A sheet with exposed aromatic side chains poses a problem of fit: a binder has to cover broad, greasy rings while leaving nearby polar groups with partners or water. Here that surface belongs to a Gnk2-like domain-containing protein from the Heliantheae alliance, and the binder is a 91-residue minibinder. Every structure and binding outcome below is an in silico prediction from a model, with nothing measured.

The target: MVRYADNPNFGNIAEWGWFTPSATHAPTPANAGELEKALNDLSNQLKEKAKGVNNNRYGTGSINYGPGSKTLYAAMQCTRGMAIEECVKCLSDATNEIHKCCSKLRKTGGIVLSNKCSYWYEHFKFFP

The starting binder: MKKYSAKLYFIKEKKSSTLYLIIYDKKKKKLYVIEFTVSSNGIEVKEYKAKDPKATLEELNKKIKKSKGKQREYPADDMTDEEIEKLLKLQ

Folding the sequences together gives this model.
């Protein structure tokens, strides 16, 4: 992940920042447990992609989950060149954080980020 | 009363997509922008304070109009001031 800021305090306050879209009438996940499980499964898949030898430390993917076979899309990114073990740990921590801010609350999308990695999910394909 | 207002715009293009988180400090009249750009090369995060809020909003509005039919606007009014301050890391 490349972060660019023009304020020296920008990015230093909390280990994790987060935000979620809030759409009053967007489709809400059927229950938080199904969304959480789907995000855990995607986290495992995307961690494997982020280990790639080209050192992009990046993975994207999708998974079908729950009744009605909803599609969850996600992306994970660590700082490029980060050691694989450090990246996997950061993405595991990001998975815990995205549950706290977002999936436990049945949010349709969310992003968590730190100075080291990020995890982003939506119910639409946001990556090319 | 809330100190900040926030808006989210998602703009999808051929090779990349960008989520704009636009935060306005109502009292100080300062505009903060966080851009999350996703492409085949990964995710880039750009964070800045607009030097000219009006010009920055006009530029963003032009991008939004140009992407007609390929954008999403998210209401972000349920973000608390505390959550916004964590993202901005204001002291």
């Amino acid at each position: 992940m490349v972060r660019y800021a023009d304020n020296p305090n920008f990015g230093n306050i909390a280990e994790w920042g987060w935000f979620t879209p809030s759409a009053t009438h967007a489709p809400t996940p059927a229950n938080a447990g199904e969304l959480e499980k789907a995000l855990n499964d995607l986290s495992n898949q995307l961690k494997e992609k982020a280990k790639g030898v080209n050192n992009n430390r990046y993975g994207t993917g999708s998974i079908n989950y729950g009744p009605g076979s909803k599609t969850l899309y996600a992306a994970m990114q660590c700082t490029r060149g980060m050691a694989i073990e450090e990246c996997v740990k950061c993405l595991s921590d990001a998975t815990n954080e995205i549950h706290k801010c977002c999936s436990k609350l049945r949010k349709t999308g969310g992003i968590v980020l730190s100075n080291k990695c990020s995890y982003w999910y939506e119910h639409f394909k946001f990556f090319p | 009363m809330k100190k900040y207002s926030a808006k989210l715009y998602f703009i999808k293009e051929k090779k990349s997509s960008t989520l704009y988180l636009i935060i306005y400090d109502k009292k100080k009249k300062k505009l903060y922008v966080i851009e999350f750009t996703v492409s085949s090369n990964g995710i880039e995060v750009k964070e800045y304070k607009a030097k000219d809020p009006k010009a920055t909003l006009e530029e963003l509005n032009k991008k939004i109009k140009k992407s007609k039919g390929k954008q999403r606007e998210y209401p972000a009014d349920d973000m608390t001031d505390e959550e916004i301050e964590k993202l901005l890391k204001l002291q």

At the start, the binder's L8, L19, L21, F36, M79 and L87 gather around target F19, while its F10, L19, F36 and V38 cover target W120. Its fourth strand pairs with the target's N-terminal segment. Each candidate adds edits to the incumbent, the best binder so far, and is compared with it.

The first candidate carries V45L, L87Y, L88M and K89N, and is predicted to bind more weakly than the start. In strand 4, L45 keeps its backbone hydrogen bonds but packs on target R3 instead of M1. In helix 2, Y87 retains target F19 and trades G17 for I13, while M88 reaches target F10 and N89 stays marginal. The larger side chains may fit less well, but no single edit can be blamed.

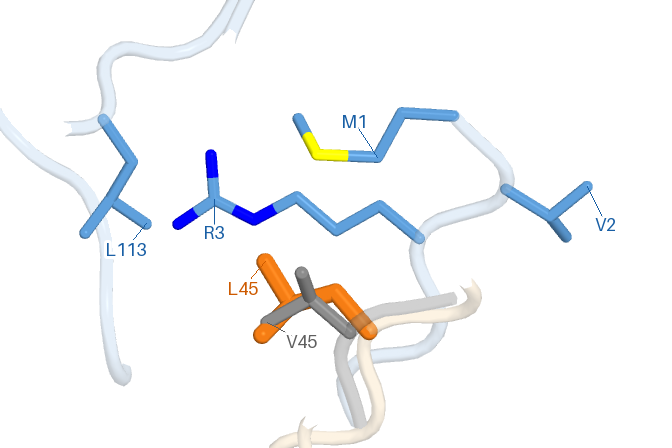
V45L near target M1, V2, R3 and L113, with the old side chain in gray, the new one in orange and target residues in blue. Only one of the repeated predictions is pictured each time, with dashes for its possible hydrogen bonds; the text follows the consensus of the predictions, so the two can differ.

With L8I and E83Q, the modelled interaction gets stronger. I8, in strand 1, packs on target F19 and P21 as leucine did. The clearer change is in helix 2: E83 only grazed target W18, whereas Q83 packs against it and hydrogen-bonds to its backbone. An amide can donate a hydrogen bond where a carboxylate cannot, which may help, though the edits are not separated. Both pass into the new incumbent.

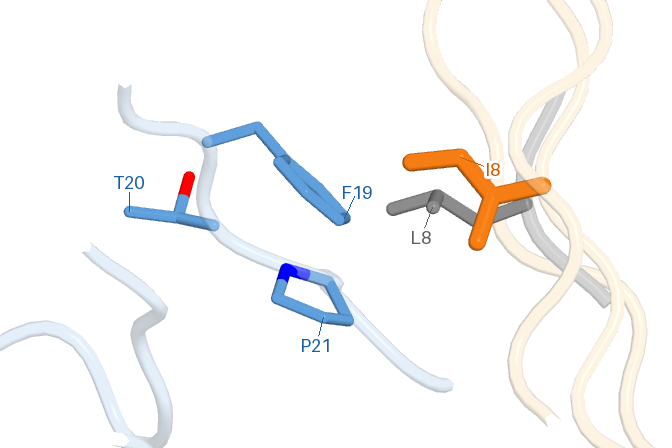
L8I beside target F19, T20 and P21.

Next come F10A, N41L, I43V and K89Q, which together score far below the incumbent. Binder F10 spanned target W120, F124 and F126, but alanine reaches only W120. The loop's L41 loses the backbone hydrogen bond to target R80, and V43 loses the one to target Q77. Q89 hardly touches the target. Lost aromatic cover and lost polar anchors are both plausible causes.

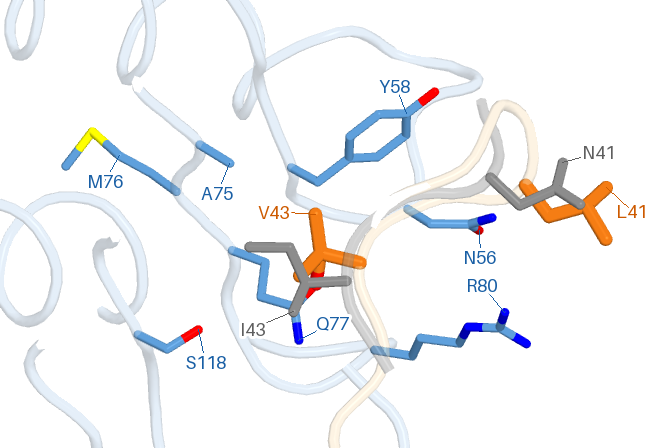
I43V and N41L near target Y58, A75, Q77 and R80.

The combination F36I, S40G, N41Q and I43M is predicted to strengthen binding. In strand 4, I43 packed on target A75 and Q77; M43 also reaches Y58, M76, S118 and W120, and keeps the backbone hydrogen bond. A long, flexible side chain seems to suit this recess. In strand 3, I36 adds target I111 to its contacts with F19, L113 and W120. Q41 preserves the bond to target R80, and G40 remains peripheral. The credit cannot be divided, and all four edits join the incumbent.

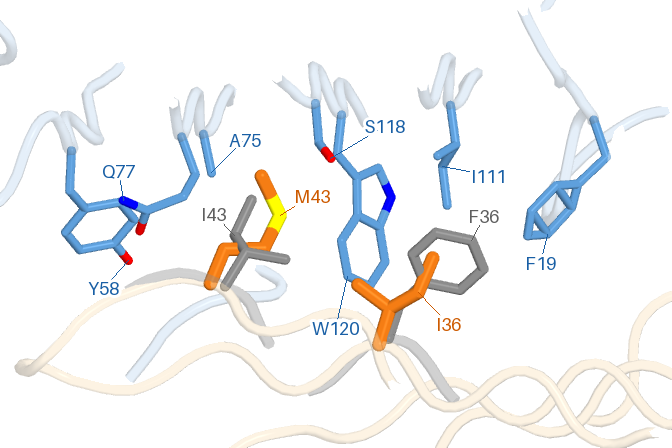
I43M and F36I among target F19, Y58, A75, Q77, I111, S118 and W120.

S39T with K63E leaves predicted binding about the same, so neither is kept. T39 makes the same backbone hydrogen bond to target Y58 as serine, and position 63, in helix 1, has no lasting contact with either charge. Binder R72 slips off target F124 at no evident cost.

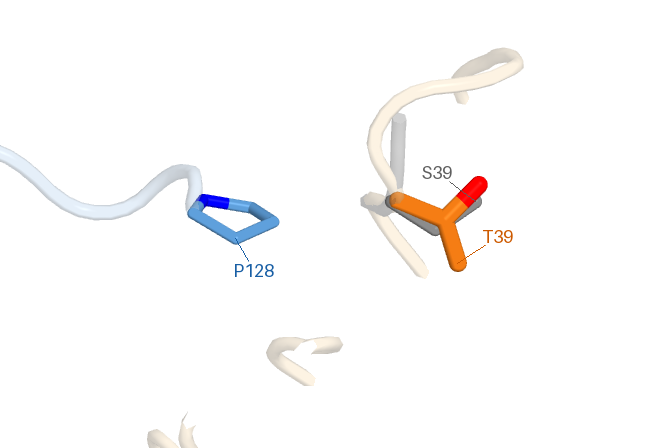
S39T near target P128.

A candidate with L21P, I36A, E44R and K46F is far less likely to bind, by the model. A36 gives up the packing around target F19, I111, L113 and W120. R44 replaces a salt bridge to target R80 with a like charge beside it, though it pairs with target D6. P21 still touches target F19, but proline lacks the backbone NH that a strand normally uses. F46 shifts from target V2 to Y4. The emptied core and strained strand are reasonable suspects.

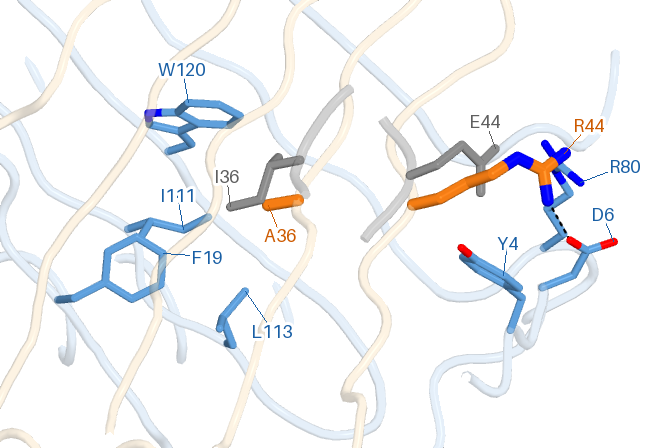
I36A and E44R with target D6, F19, R80, I111, L113 and W120.

S16G and M79I, both in loops, score level with the incumbent, which stays. Position 16 only brushes target P128 either way. I79 packs on target F19 as methionine did, so this side of the ring appears to accept either hydrophobic shape.

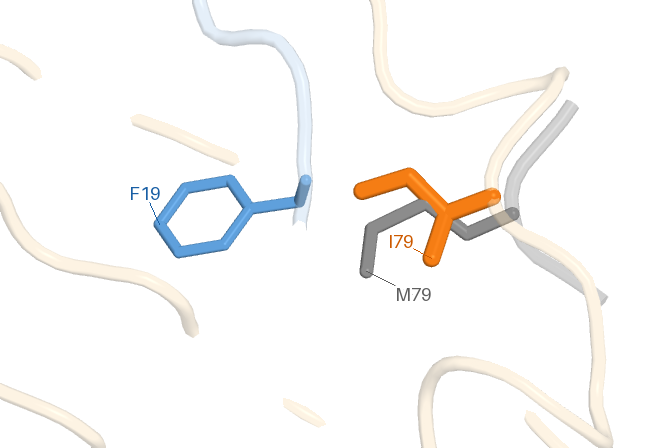
M79I beside target F19.

L21K, V45F, Y48A and L87I are predicted to weaken binding greatly. The binder shifts on the target, and its residues 8, 21, 79 and 87 all let go of target F19. F45 leaves target L113 for P8 and F10, while position 48 had little contact to lose. Lysine at 21 puts a charge into a hydrophobic cluster, which may have helped dislodge it.

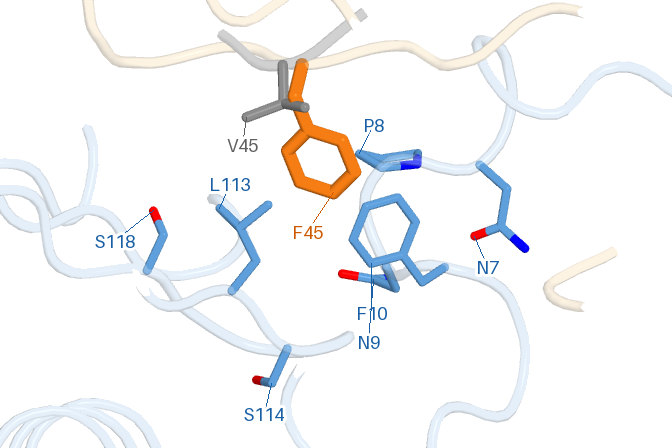
V45F with target P8, F10, L113 and S114.

Pairing S16G with K63E makes no real difference to the modelled interaction. Position 16 still skims target P128, and 63 still has no steady partner, as expected for edits at or beyond the rim. The incumbent holds.

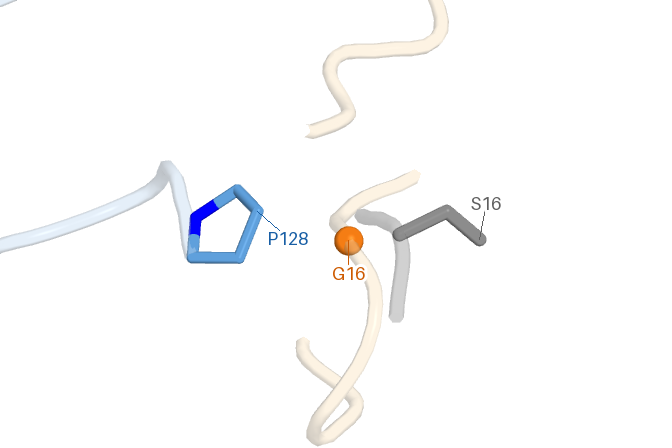
S16G near target P128.

With L87I and L90P, both in helix 2, the binder is predicted to bind more weakly. I87 keeps target G17 and F19 but loses W18, and P90 abandons target L113 and S114. Isoleucine branches closer to the backbone than leucine and may not reach as well, while proline can disturb the end of the helix.

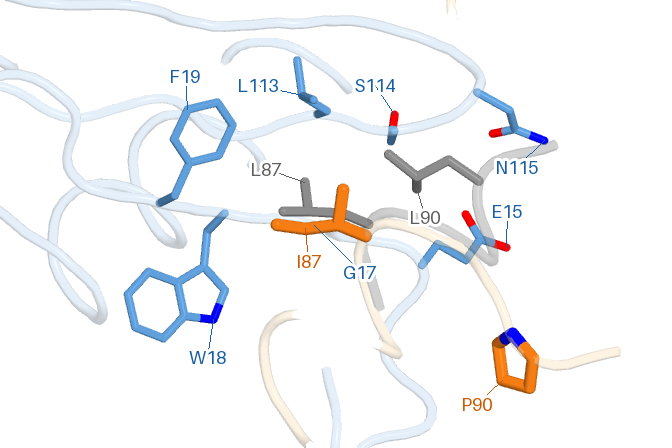
L87I and L90P near target G17, W18, F19, L113 and S114.

D77K and M79I score on a par with the incumbent and are set aside. The charge reversal at loop position 77 has no steady target partner, and I79 again takes over the packing on target F19.

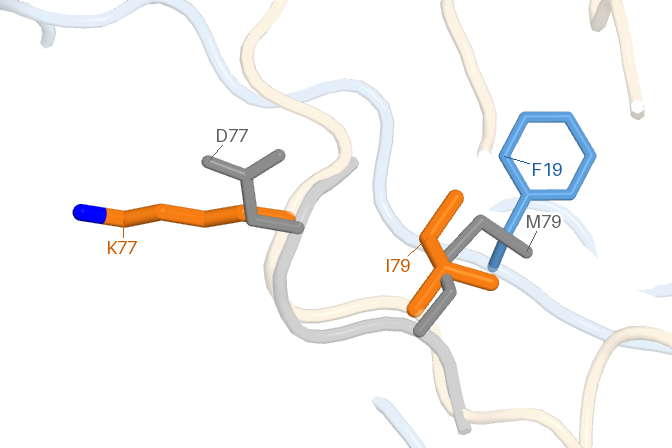
M79I and D77K with target F19.

Predicted binding is essentially unchanged by S16G, G40S, Q83E and Q91L, and the incumbent remains. E83 loses the hydrogen bond to target W18 but still packs there. L91 lets go of target M1, and positions 16 and 40 stay marginal. This tempers the earlier reading of Q83: its hydrogen bond looks dispensable, at least in this setting.

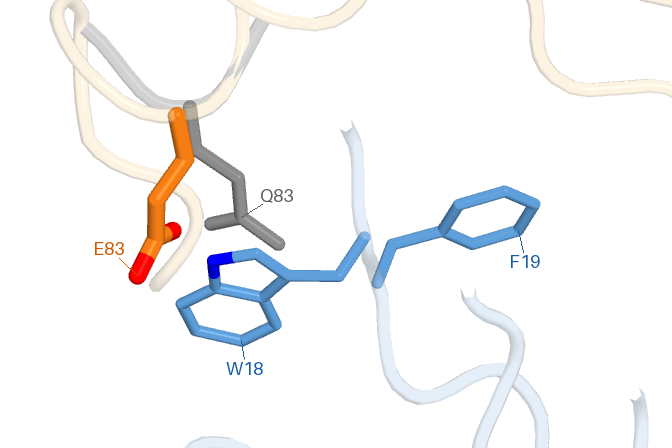
Q83E beside target W18 and F19.

Under K14A, S39P, V45I and L87E, the modelled interaction gets much weaker. The binder sits differently, and its M43 loses target Y58, A75 and M76. E87 keeps only target G17, surrendering W18 and F19; a carboxylate is probably a poor cover for those rings. P39 loses the backbone hydrogen bond to target Y58, I45 moves from target L113 to F10, and position 14 stays peripheral. Several of these changes could explain the drop.

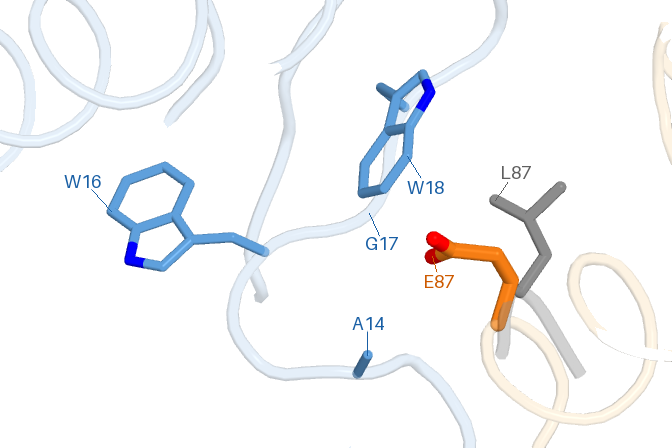
L87E near target W16, G17 and W18, with the old binder laid onto the new pose.

The pair L21Q and I36M scores below the incumbent. Both new side chains touch the same target residues as before, so their contacts alone do not explain it. Elsewhere, strand 4 gains backbone bonds to target V2 and Y4, but binder V45 and L90 leave target L113 and binder E44 loses its salt bridge. A polar amide against target F19 may be less favorable than leucine.

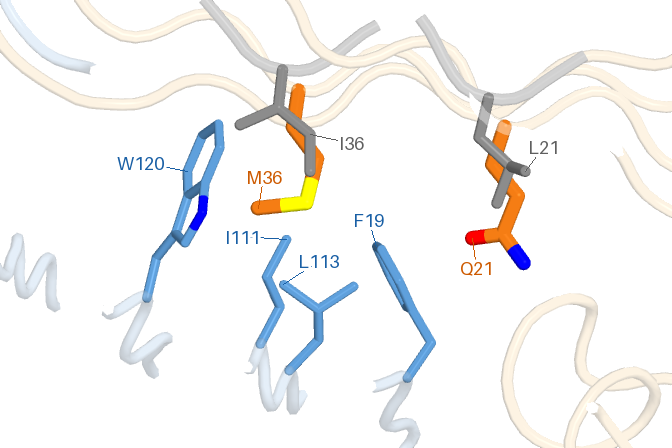
I36M and L21Q around target F19, I111, L113 and W120.

K14R, S16K, E47A and L90P leave the binder about as likely to bind, by the model, and are not adopted. Positions 14 and 16 remain at the fringe. A47 moves its backbone pairing from target M1 to A5, and P90 exchanges target L113 and S114 for N7, N9 and F10. Since L90P is tolerated here, suspicion for the earlier loss falls more on L87I, though the accompanying edits differ.

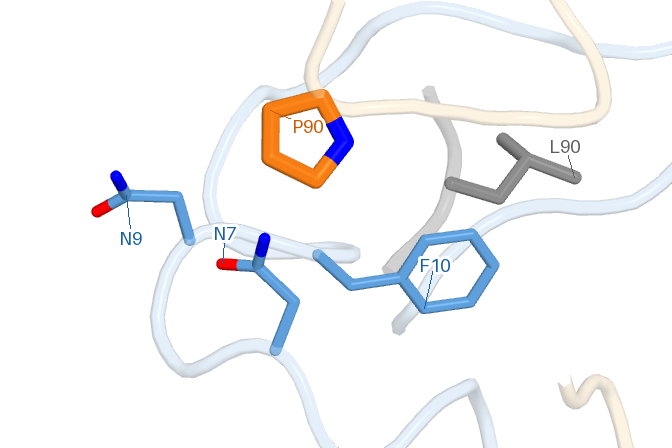
L90P near target N7, N9 and F10, with the old binder laid onto the new pose.

K12R, E44M, K46M and Q91L have no clear effect on predicted binding, leaving the incumbent in place. In strand 1, R12 keeps lysine's hydrogen bond to the backbone of target K125. The other edits remove the salt bridge to target R80 and the packing on target V2 and M1, suggesting that these contribute little.

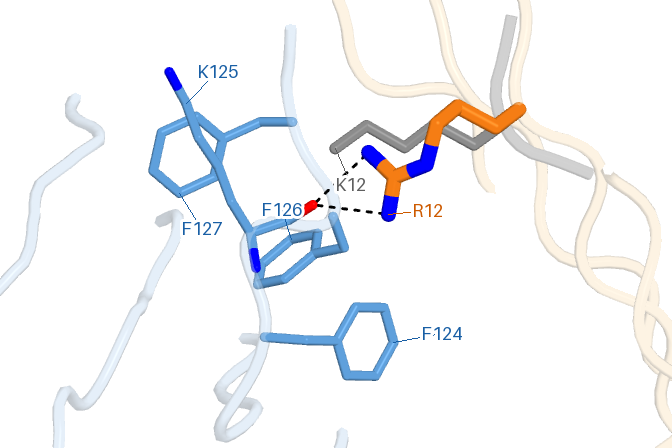
K12R beside target F124, K125, F126 and F127.

S16Y, E44D, E47I and P75D score about even with the incumbent and are not kept. The shorter D44 still pairs with target R80, and even tyrosine at 16 only skims target P128. I47 loses its backbone pairing with target M1, and D75 leaves target T24. These edges again seem forgiving.

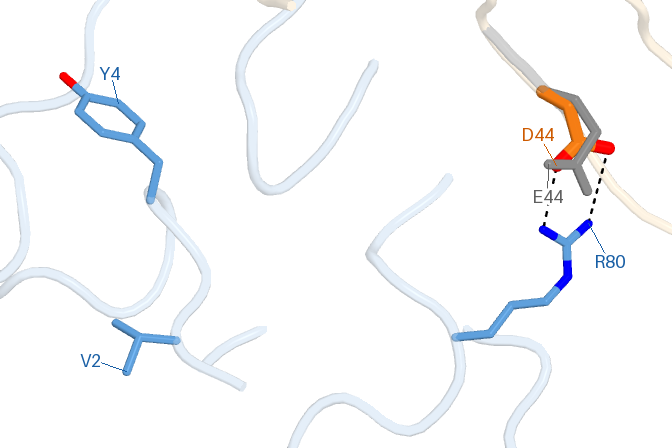
E44D with target V2, Y4 and R80.

The best design overall is the fourth candidate, which carries L8I, F36I, S40G, N41Q, I43M and E83Q. It is predicted to bind far more tightly than the start, and its modelled interface is confident.

Its sequence: MKKYSAKIYFIKEKKSSTLYLIIYDKKKKKLYVIEITVSGQGMEVKEYKAKDPKATLEELNKKIKKSKGKQREYPADDMTDEQIEKLLKLQ

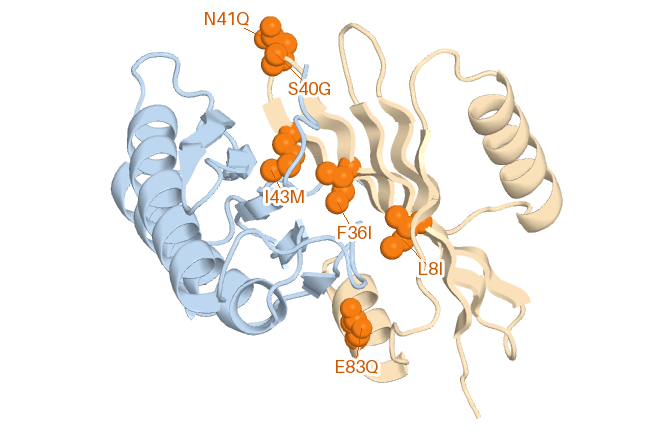
The final complex, with the target in pale blue, the binder in pale orange and side chains that differ from the start as orange spheres.

The predictions favor a continuous hydrophobic cover over target F19 and W120, built from binder I8, L19, L21, I36, V38 and L87, with methionine or isoleucine at 79. They favor an aromatic ring at binder position 10, spanning target W120, F124 and F126, and a long, flexible methionine at 43, reaching between target Y58, Q77 and W120. Backbone hydrogen bonds from binder positions 39, 41 and 43 to target Y58, R80 and Q77 border this core.

Because the edits came in groups, the warnings are inferences. Every candidate that replaced binder L21, V45 or L87 scored lower, even with similar hydrophobic residues. The predictions also argue against shrinking positions 10, 36 or 43, placing charge against target F19, and putting proline in the binding strands. Binder positions 14, 16, 44, 47, 63, 77 and 91 tolerate change, but showed no predicted gain from it.